The target was a DUF7673 domain-containing protein from Pseudomonas, and the sequence used may represent just one domain of it.

Target sequence: MDMATRSALEHLLALAERDTTQSSKVANFLLAWWNAPENGGFDFADLYGLNQQTASCCGVVFSWIAQNGATPEAIGYAPRFRALALKWHGIK

The binder was a nanobody (VHH) of 126 residues.

Starting design: EVQLVESGGGLVQAGDSLRLSCTASGRYTSFYILAWFRQAPGKEREFVSVIARSVGITDYADSVRGRFSISADSAKNTVYLQMNSLKPEDTAVYYCAVARRASGRRASDEERYDHWGQGTQVTVSS

Here is the predicted structure of the unmutated complex.
């Protein structure tokens, strides 16, 4: 993964790890990449609820996924994505 | 469009076991969490149990913990509620519900869920 795409992914991860109104939408984007059947899909209309920088980062990561066909696990992000899936289910 | 179909309800005696099933059908059955709620006559609907399949996490209302067990069969898009040691106070209409995505809402919050089944009646006689 090139530095520009990694920077975009890191921006998205940092936001998804917070509790802002955009955080859950970005989490859905990332978790759908990882395992949509069991994490849920991503609604493209949710891009309209993101600021322009964040929506652009989704585009950069999406383009990279389309060209490389790799999972977060394949690029060493499995623990961070697992933590994200544990954060957002709302189960105590 | 998705439909949730509950089955397995019925009339049983106190101490009996019963297994409820909820099958999701339709085009897009990708769900983040799947849950059971119940509503007894004259009472508000209450949370019973929830599962997040991708991480294998479950939870239960205190009133059913240790007696009820939730599980899922992802290949069949089905979630189960095994109800053991049933009591008359478990008498209710049981509803299956699903949430499609991450949200800031708690899994016990009815507003978290996007789709609901029609419900199945469970009656436990003493």
């Amino acid at each position: 993964m090139d530095m520009a795409t990694r920077s975009a992914l890191e921006h998205l991860l940092a936001l998804a790890e917070r509790d802002t109104t955009q955080s859950s939408k970005v989490a859905n984007f990332l978790l759908a990449w990882w395992n949509a059947p069991e994490n849920g899909g991503f609604d493209f209309a949710d891009l309209y609820g993101l600021n322009q920088q964040t929506a652009s980062c989704c585009g950069v990561v999406f383009s990279w996924i389309a060209q490389n066909g790799a999972t977060p696990e394949a690029i060493g992000y499995a623990p961070r994505f697992r933590a994200l899936a544990l954060k957002w289910h709302g189960i105590k | 469009e998705v439909q949730l179909v509950e089955s397995g309800g019925g009339l049983v005696q106190a101490g009996d076991s019963l297994r409820l099933s909820c099958t999701a059908s339709g085009r897009y059955t990708s769900f983040y969490i799947l849950a059971w709620f119940r509503q007894a006559p004259g009472k508000e609907r209450e949370f019973v149990s929830v599962i997040a399949r991708s991480v294998g996490i479950t939870d239960y209302a205190d009133s059913v913990r240790g007696r009820f067990s939730i599980s899922a069969d992802s290949a069949k898009n089905t979630v189960y509620l095994q109800m053991n040691s049933l009591k008359p106070e478990d008498t209710a209409v049981y509803y299956c519900a699903v949430a499609r995505r991450a949200s800031g809402r708690r899994a016990s919050d009815e507003e978290r869920y996007d789709h609901w089944g029609q419900g199945t009646q469970v009656t436990v006689s003493s």

Residues are numbered sequentially along each chain, rather than by an antibody scheme. The starting design covered a site formed by several target helices and their neighboring loops. One part ran from Ala85 to Ile91 and included the aromatic Trp88 and His89. Another ran from Pro37 to Gly40, and the polar Asn28 and acidic Asp43 and Asp46 completed the surface. All structures described here were predicted, and each statement about binding was computed from those models rather than measured.

## Mutant 1: A52G

Ala52, in the binder's CDR2, rested against target His89. Changing it to glycine made predicted binding much weaker.

Gly52 only grazed target Ile91. Binder Arg53 also lost its hydrogen bond to the backbone of target Pro37, and binder Ile57 and Asp59 drew away from target Leu86 and Ile91, respectively. Glycine removes a methyl group and frees the backbone, so the alanine probably both filled space and steadied the loop.

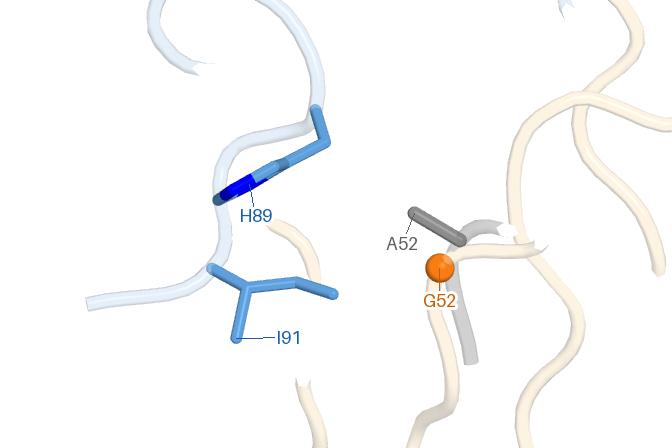
A52G is shown near target His89 and Ile91, with the old side chain in gray, the new one in orange and target residues in blue. The close-ups each come from a single predicted structure, whose polar contacts are dashed; the text goes by what most predictions agree on, which may be fewer bonds.

## Mutant 2: V50F

Binder Val50, also in CDR2, made a hydrophobic contact with target Ile91. With phenylalanine in its place, predicted binding was greatly reduced.

The model could not place this mutant reliably on the target, so no new contacts could be assigned. Both side chains are hydrophobic, but the ring may have been too large for the space that valine occupied.

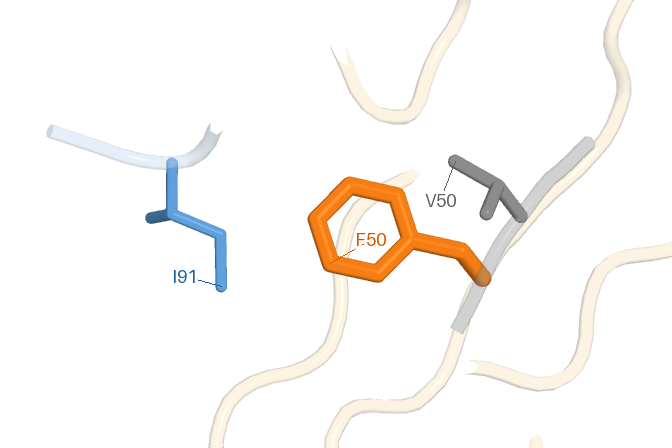
V50F is shown beside target Ile91.

## Mutant 3: I33V + D59L

In the binder, CDR1 residue Ile33 lay against target His89, and CDR2 residue Asp59 against target Ile91. The double mutant had far weaker predicted binding than the starting design.

No dependable binding arrangement emerged. Valine shortened one side chain, while leucine removed the charge from the other. Either could have disturbed the fit, and their effects could not be separated.

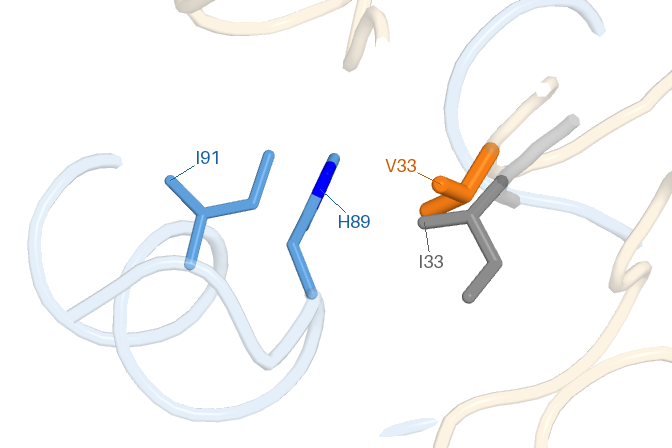
The I33V mutation is shown with target His89 and Ile91.

## Mutant 4: S54N + D59I

Binder Ser54 touched target Glu38 and hydrogen-bonded to target Asn39, while binder Asp59 contacted target Ile91. Predicted binding fell sharply when they became asparagine and isoleucine.

Again the complex was too uncertain to interpret. Asparagine can form hydrogen bonds, but may have been too long to reproduce the serine's. Both mutants with a hydrophobic residue at position 59 had now fared poorly, although each carried another mutation that could have been responsible.

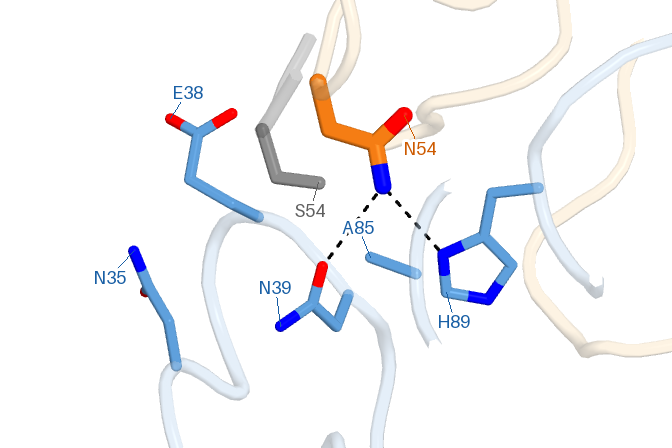
The S54N mutation is shown among target Asn35, Glu38, Asn39, Ala85 and His89.

## Mutant 5: A102L

Ala102, in the binder's CDR3, sat against target Trp88 and used its backbone to hydrogen-bond to target Asn28. Leucine here led to a large reduction in predicted binding.

The mutant had no well-defined position on the target. A backbone hydrogen bond requires the main chain to approach closely, and the bulkier leucine may have held the loop too far away.

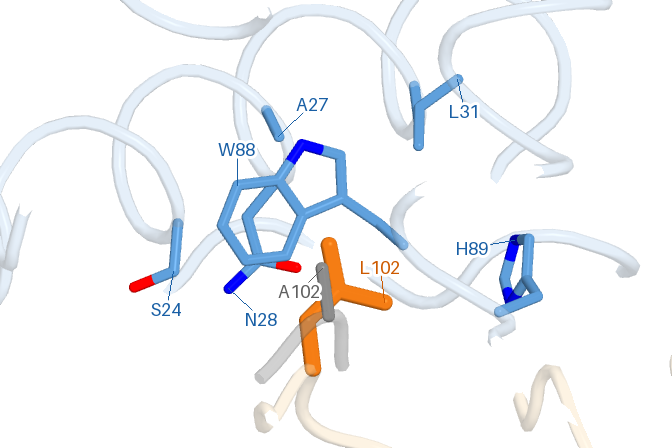
A102L is shown with target Ser24, Ala27, Asn28, Leu31, Trp88 and His89.

## Mutant 6: G104R

Binder Gly104, further along CDR3, made only a glancing contact with target Trp88. Arginine at this position improved predicted binding.

Arg104 lay against target Thr20 and Trp88 and hydrogen-bonded to target Thr21. Elsewhere, binder Phe31 gained a backbone-to-backbone hydrogen bond with target Pro37. Arginine combines a long stem that can rest on nonpolar surfaces with a tip that donates hydrogen bonds, which probably let it use a patch beyond glycine's reach. This mutant became the best design so far, and G104R was carried forward.

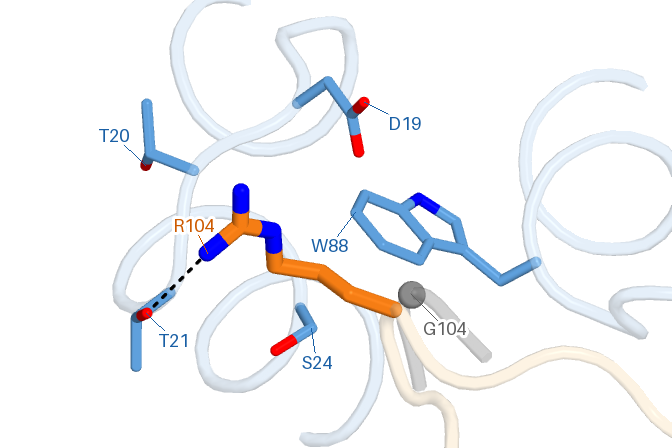
G104R is shown with target Asp19, Thr20, Thr21, Ser24 and Trp88.

## Mutant 7: Y32M + I33L

Binder Tyr32 contacted target Asn39, Ala85, Trp88 and His89, and hydrogen-bonded to the backbones of Ala85 and His89. Its neighbor Ile33 also touched that histidine. With methionine and leucine in their places, predicted binding was weaker than for the best design so far.

Met32 kept only the contacts with target Asn39 and His89. Leu33 touched target His89 and Ile91, and binder Val55 gained a contact with His89. Losing the tyrosine's ring and hydroxyl was a plausible cost, but the pair did not isolate it.

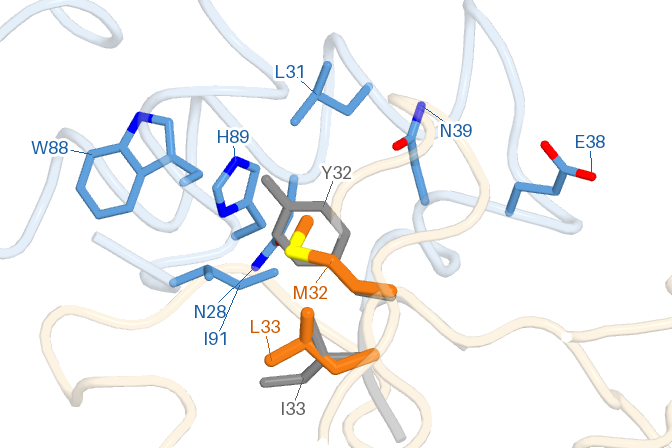
Y32M + I33L is shown with nearby target residues, including Asn39, Trp88, His89 and Ile91.

## Mutant 8: I57R

Ile57, in the binder's CDR2, was nestled against target Leu86 and Ile91. Substituting arginine reduced predicted binding.

Arg57 touched target His89 and Ile91 and hydrogen-bonded to the backbone of target Lys92, but it gave up Leu86. The bond between binder Phe31 and target Pro37 disappeared too. A branched hydrophobic side chain probably suited this nonpolar patch better, and the new hydrogen bond did not appear to compensate.

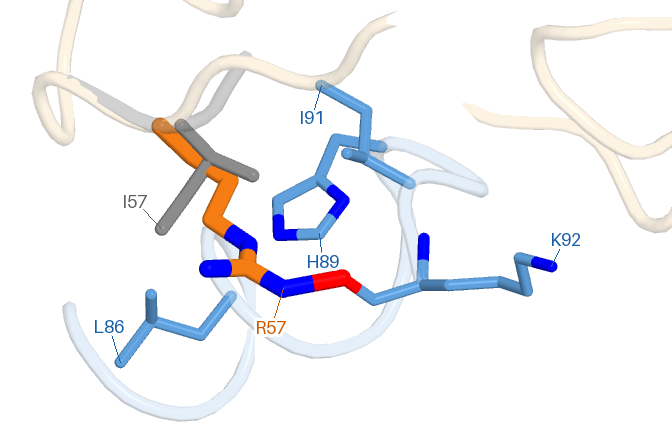
I57R is shown with target Leu86, His89, Ile91 and Lys92.

## Mutant 9: V55T + A107G

Binder Val55 leaned on target Ala85 and Leu86. Binder Ala107, in CDR3, touched target Ile91 and shared a backbone hydrogen bond with target Gly90. Together, the two mutations weakened predicted binding.

Neither new residue stayed in consistent contact, and the nanobody settled in a different position. Binder Tyr28, Ser30 and Ile33 found new contacts with target Pro37, Glu38 and Gly90, respectively. Meanwhile, binder Ser30, Phe31 and Tyr32 lost hydrogen bonds to the backbones of target Ala36, Pro37 and Ala85. Added polarity at position 55, added flexibility at 107, or both may have loosened the original arrangement.

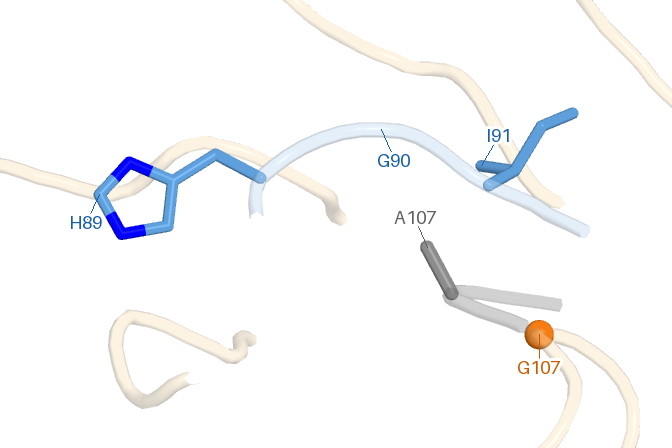
The A107G mutation is shown with target His89, Gly90 and Ile91.

## Mutant 10: I33L + T58R

Binder Ile33 rested on target His89, whereas binder Thr58 only brushed target Ile91. This pair of mutations gave weaker predicted binding than the best design so far.

Leu33 and Arg58 made essentially the same contacts as the residues they replaced, and binder Ser30 gained one with target Gly40. The contacts did not explain the decline.

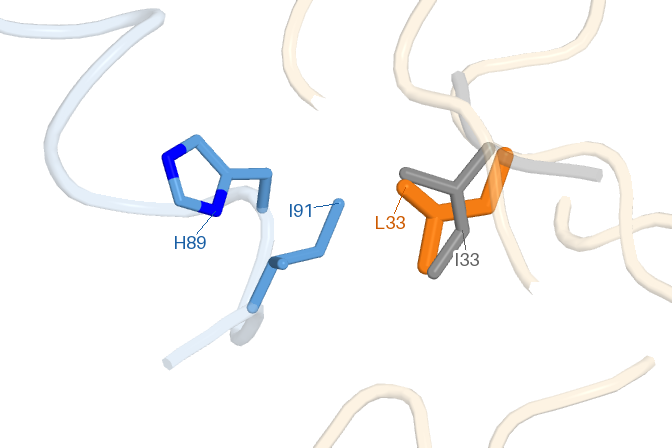
The I33L mutation is shown near target His89 and Ile91.

## Mutant 11: V55T

Here binder Val55, which contacted target Ala85 and Leu86, became threonine with no accompanying mutation. Predicted binding was much reduced.

Thr55 kept target Leu86 but lost Ala85. Hydrogen bonds from binder Ser30 to target Ala36 and from binder framework residue Ser74 to target Glu38 also vanished. Threonine resembles valine in shape but exchanges a methyl for a hydroxyl, which was probably unwelcome against nonpolar partners. The loss exceeded that of V55T + A107G, suggesting that effects did not simply add.

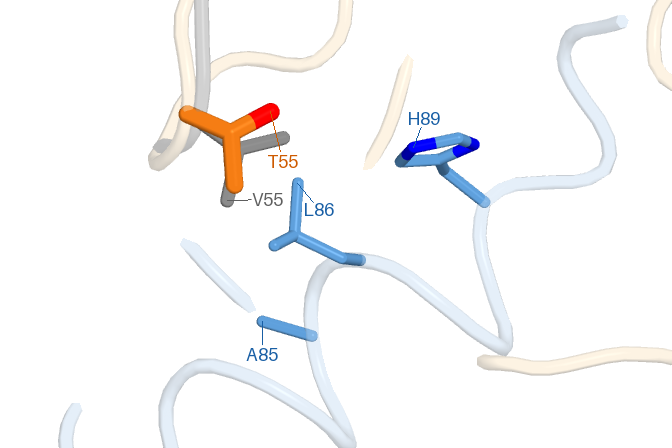
V55T is shown with target Ala85, Leu86 and His89.

## Mutant 12: F31H + R104Q

Binder Phe31 shared a backbone hydrogen bond with target Pro37, while binder Arg104 touched target Thr20 and Trp88 and hydrogen-bonded to Thr21. Histidine and glutamine at these positions left predicted binding weaker.

His31 merely skimmed the target from Ala36 to Gly40. Gln104 hydrogen-bonded to the backbone of target Asp19 but retained none of those arginine contacts. Binder Ser30 lost its bond to target Ala36, and binder Arg106 came close to target Lys92, bringing positive charges together. Any of these changes could have contributed.

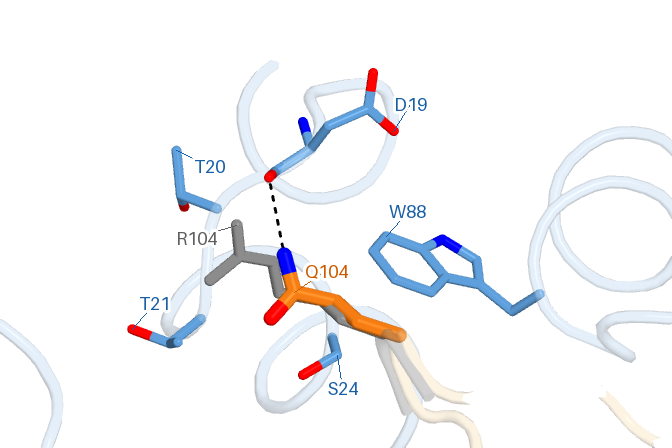
The R104Q mutation is shown with target Asp19, Thr20, Thr21, Ser24 and Trp88.

## Mutant 13: I33L

Binder Ile33, lying against target His89, was now changed to leucine on its own. The result was a steep drop in predicted binding.

Leu33 still touched the histidine, so the contacts offered no explanation. Isoleucine branches nearer the backbone than leucine, and that shape may have mattered for local fit. Both double mutants containing I33L had also lost ground, although less severely.

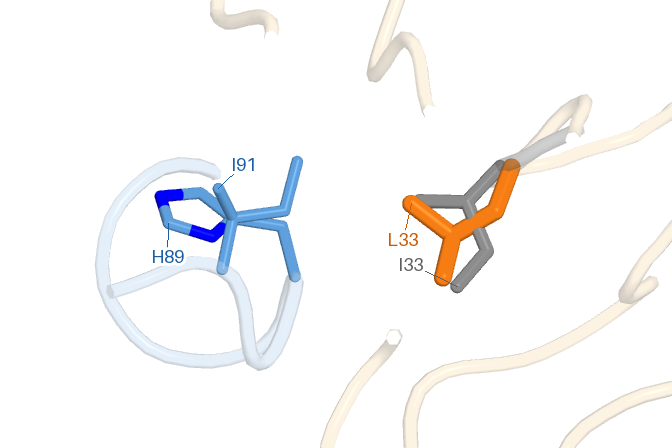
I33L is shown with target His89 and Ile91.

## Mutant 14: R106S + S108Y

In the binder's CDR3, Arg106 only grazed target Gly90, and Ser108 had no persistent partner on the target. With serine and tyrosine in their places, predicted binding was stronger.

Ser106 remained marginal, but Tyr108 lay against target Ile91 and Lys92 and hydrogen-bonded to the lysine's backbone. Binder Ala107 also gained a close contact with target Gly90. The tyrosine probably extended the interface, while removing the arginine may have eased repulsion near Lys92. Neither mutation was tested alone, so the credit belonged to the pair. Both joined G104R in the best design so far.

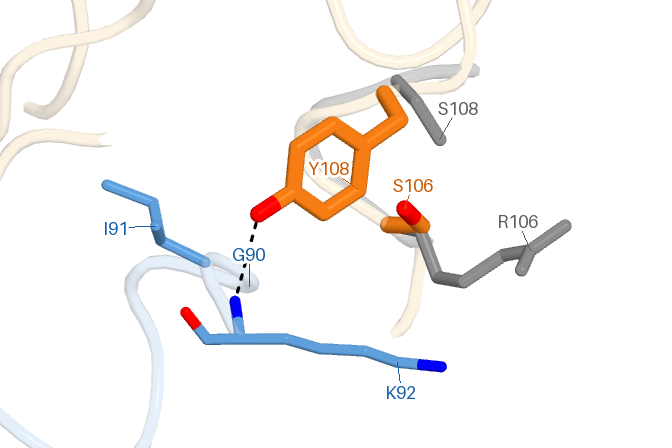
R106S + S108Y is shown with target Gly90, Ile91 and Lys92.

## Mutant 15: R104K

In this design, binder Arg104 contacted target Thr20 and Trp88 and hydrogen-bonded to Thr21 and the backbone of Asp19. Exchanging it for lysine reduced predicted binding.

Lys104 only brushed target Asp19 and Trp88. Binder Ser30 gained contacts with target Pro37 and Gly40, but binder Phe31 lost its bond to Pro37. Since lysine preserved the positive charge, arginine's advantage probably lay in its reach and its flat, hydrogen-bonding guanidinium group.

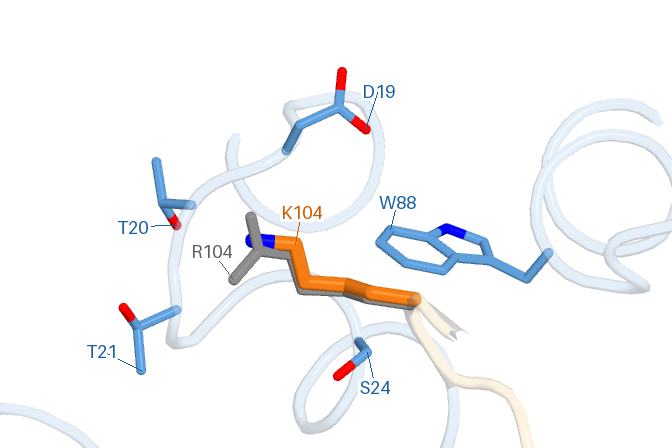
R104K is shown with target Asp19, Thr20, Thr21, Ser24 and Trp88.

## Mutant 16: F31P + T58L

Binder Phe31 was joined to target Pro37 by a backbone hydrogen bond, and binder Thr58 lay at the edge of target Ile91. Predicted binding was far weaker with proline and leucine at these positions.

Pro31 only grazed target Glu38, and Leu58 stayed peripheral. Binder Ser30 and Ser74 lost their hydrogen bonds to target Ala36 and Glu38, and binder Tyr32 rested less closely on target Ala85. Proline lacks a backbone NH and restricts loop shape, so it may have distorted CDR1, though a contribution from T58L could not be excluded.

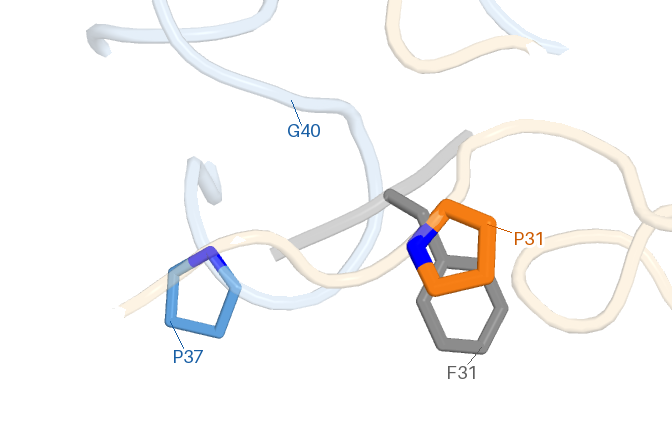
The F31P mutation is shown with target Pro37 and Gly40.

## Mutant 17: T58M

Binder Thr58, in only slight contact with target Ile91, was changed to methionine. Compared with the best design so far, predicted binding was reduced.

Met58 was no more engaged than the threonine. Far from the mutation, binder Ser30 gained a contact with target Pro37, while binder Phe31 lost its bond to that residue. The local contacts gave no clear reason, though threonine may have helped maintain the shape of CDR2.

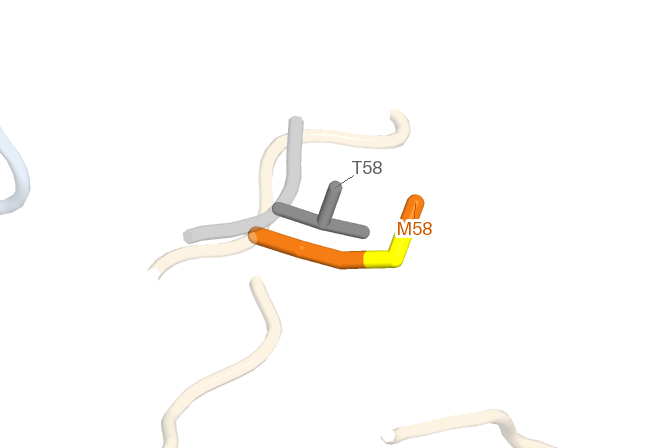
T58M is shown with no target residue close enough to be drawn.

## Mutant 18: R104K + A107D

Binder Arg104 engaged target Asp19, Thr20, Thr21 and Trp88. Binder Ala107 fitted against target Gly90 and Ile91, with a backbone hydrogen bond to the glycine. Replacing them with lysine and aspartate greatly weakened predicted binding.

No trustworthy model of the complex was obtained. R104K alone had cost less, which suggested that A107D added to the damage, perhaps by forcing a charged group into a tight, nonpolar contact.

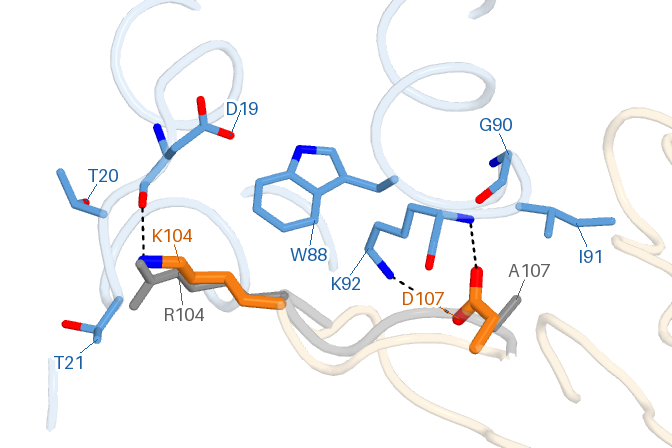
R104K + A107D is shown with target Asp19, Thr20, Thr21, Trp88, Gly90, Ile91 and Lys92.

## What the predictions favored

The best design overall was mutant 14, carrying G104R + R106S + S108Y. Its predicted binding was much stronger than that of the starting design, and its interface was modelled with confidence.

Final design: EVQLVESGGGLVQAGDSLRLSCTASGRYTSFYILAWFRQAPGKEREFVSVIARSVGITDYADSVRGRFSISADSAKNTVYLQMNSLKPEDTAVYYCAVARRASRRSAYDEERYDHWGQGTQVTVSS

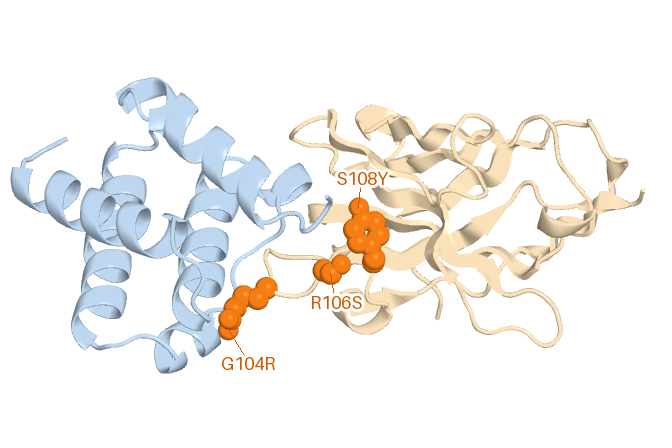
The final complex is shown with the target in pale blue, the binder in pale orange and the side chains that differ from the start as orange spheres.

The predictions favored a close, largely nonpolar fit around the target stretch from Ala85 to Ile91. On the binder, this meant small alanines at 52, 102 and 107, valines at 50 and 55, and isoleucines at 33 and 57, with Tyr32 supplying both an aromatic surface and hydrogen bonds to the target backbone.

Polar contacts surrounded this core. Binder residues 30, 31, 53, 54 and 74 hydrogen-bonded to the target segment from Ala36 to Asn39. Binder Arg101 formed salt bridges with target Asp43 and Asp46, and binder Arg112 bonded to the backbones of target Trp88 and His89, although neither arginine was tested by mutation. The gains came at the margins, where CDR3 had made little contact: arginine at 104 reached target Asp19 to Thr21, and tyrosine at 108, paired with serine at 106, reached target Ile91 and Lys92.

The predictions argued against extra bulk at binder positions 50 and 102, glycine at 52, and polar or charged groups at 55, 57 and probably 107. They also favored keeping Thr58 and, on the less certain evidence of double mutants, Phe31, Tyr32, Ser54 and Asp59. Even the conservative exchanges I33L, V55T and R104K reduced predicted binding, so this target appeared to need the particular shape and chemistry of a side chain as well as its general class.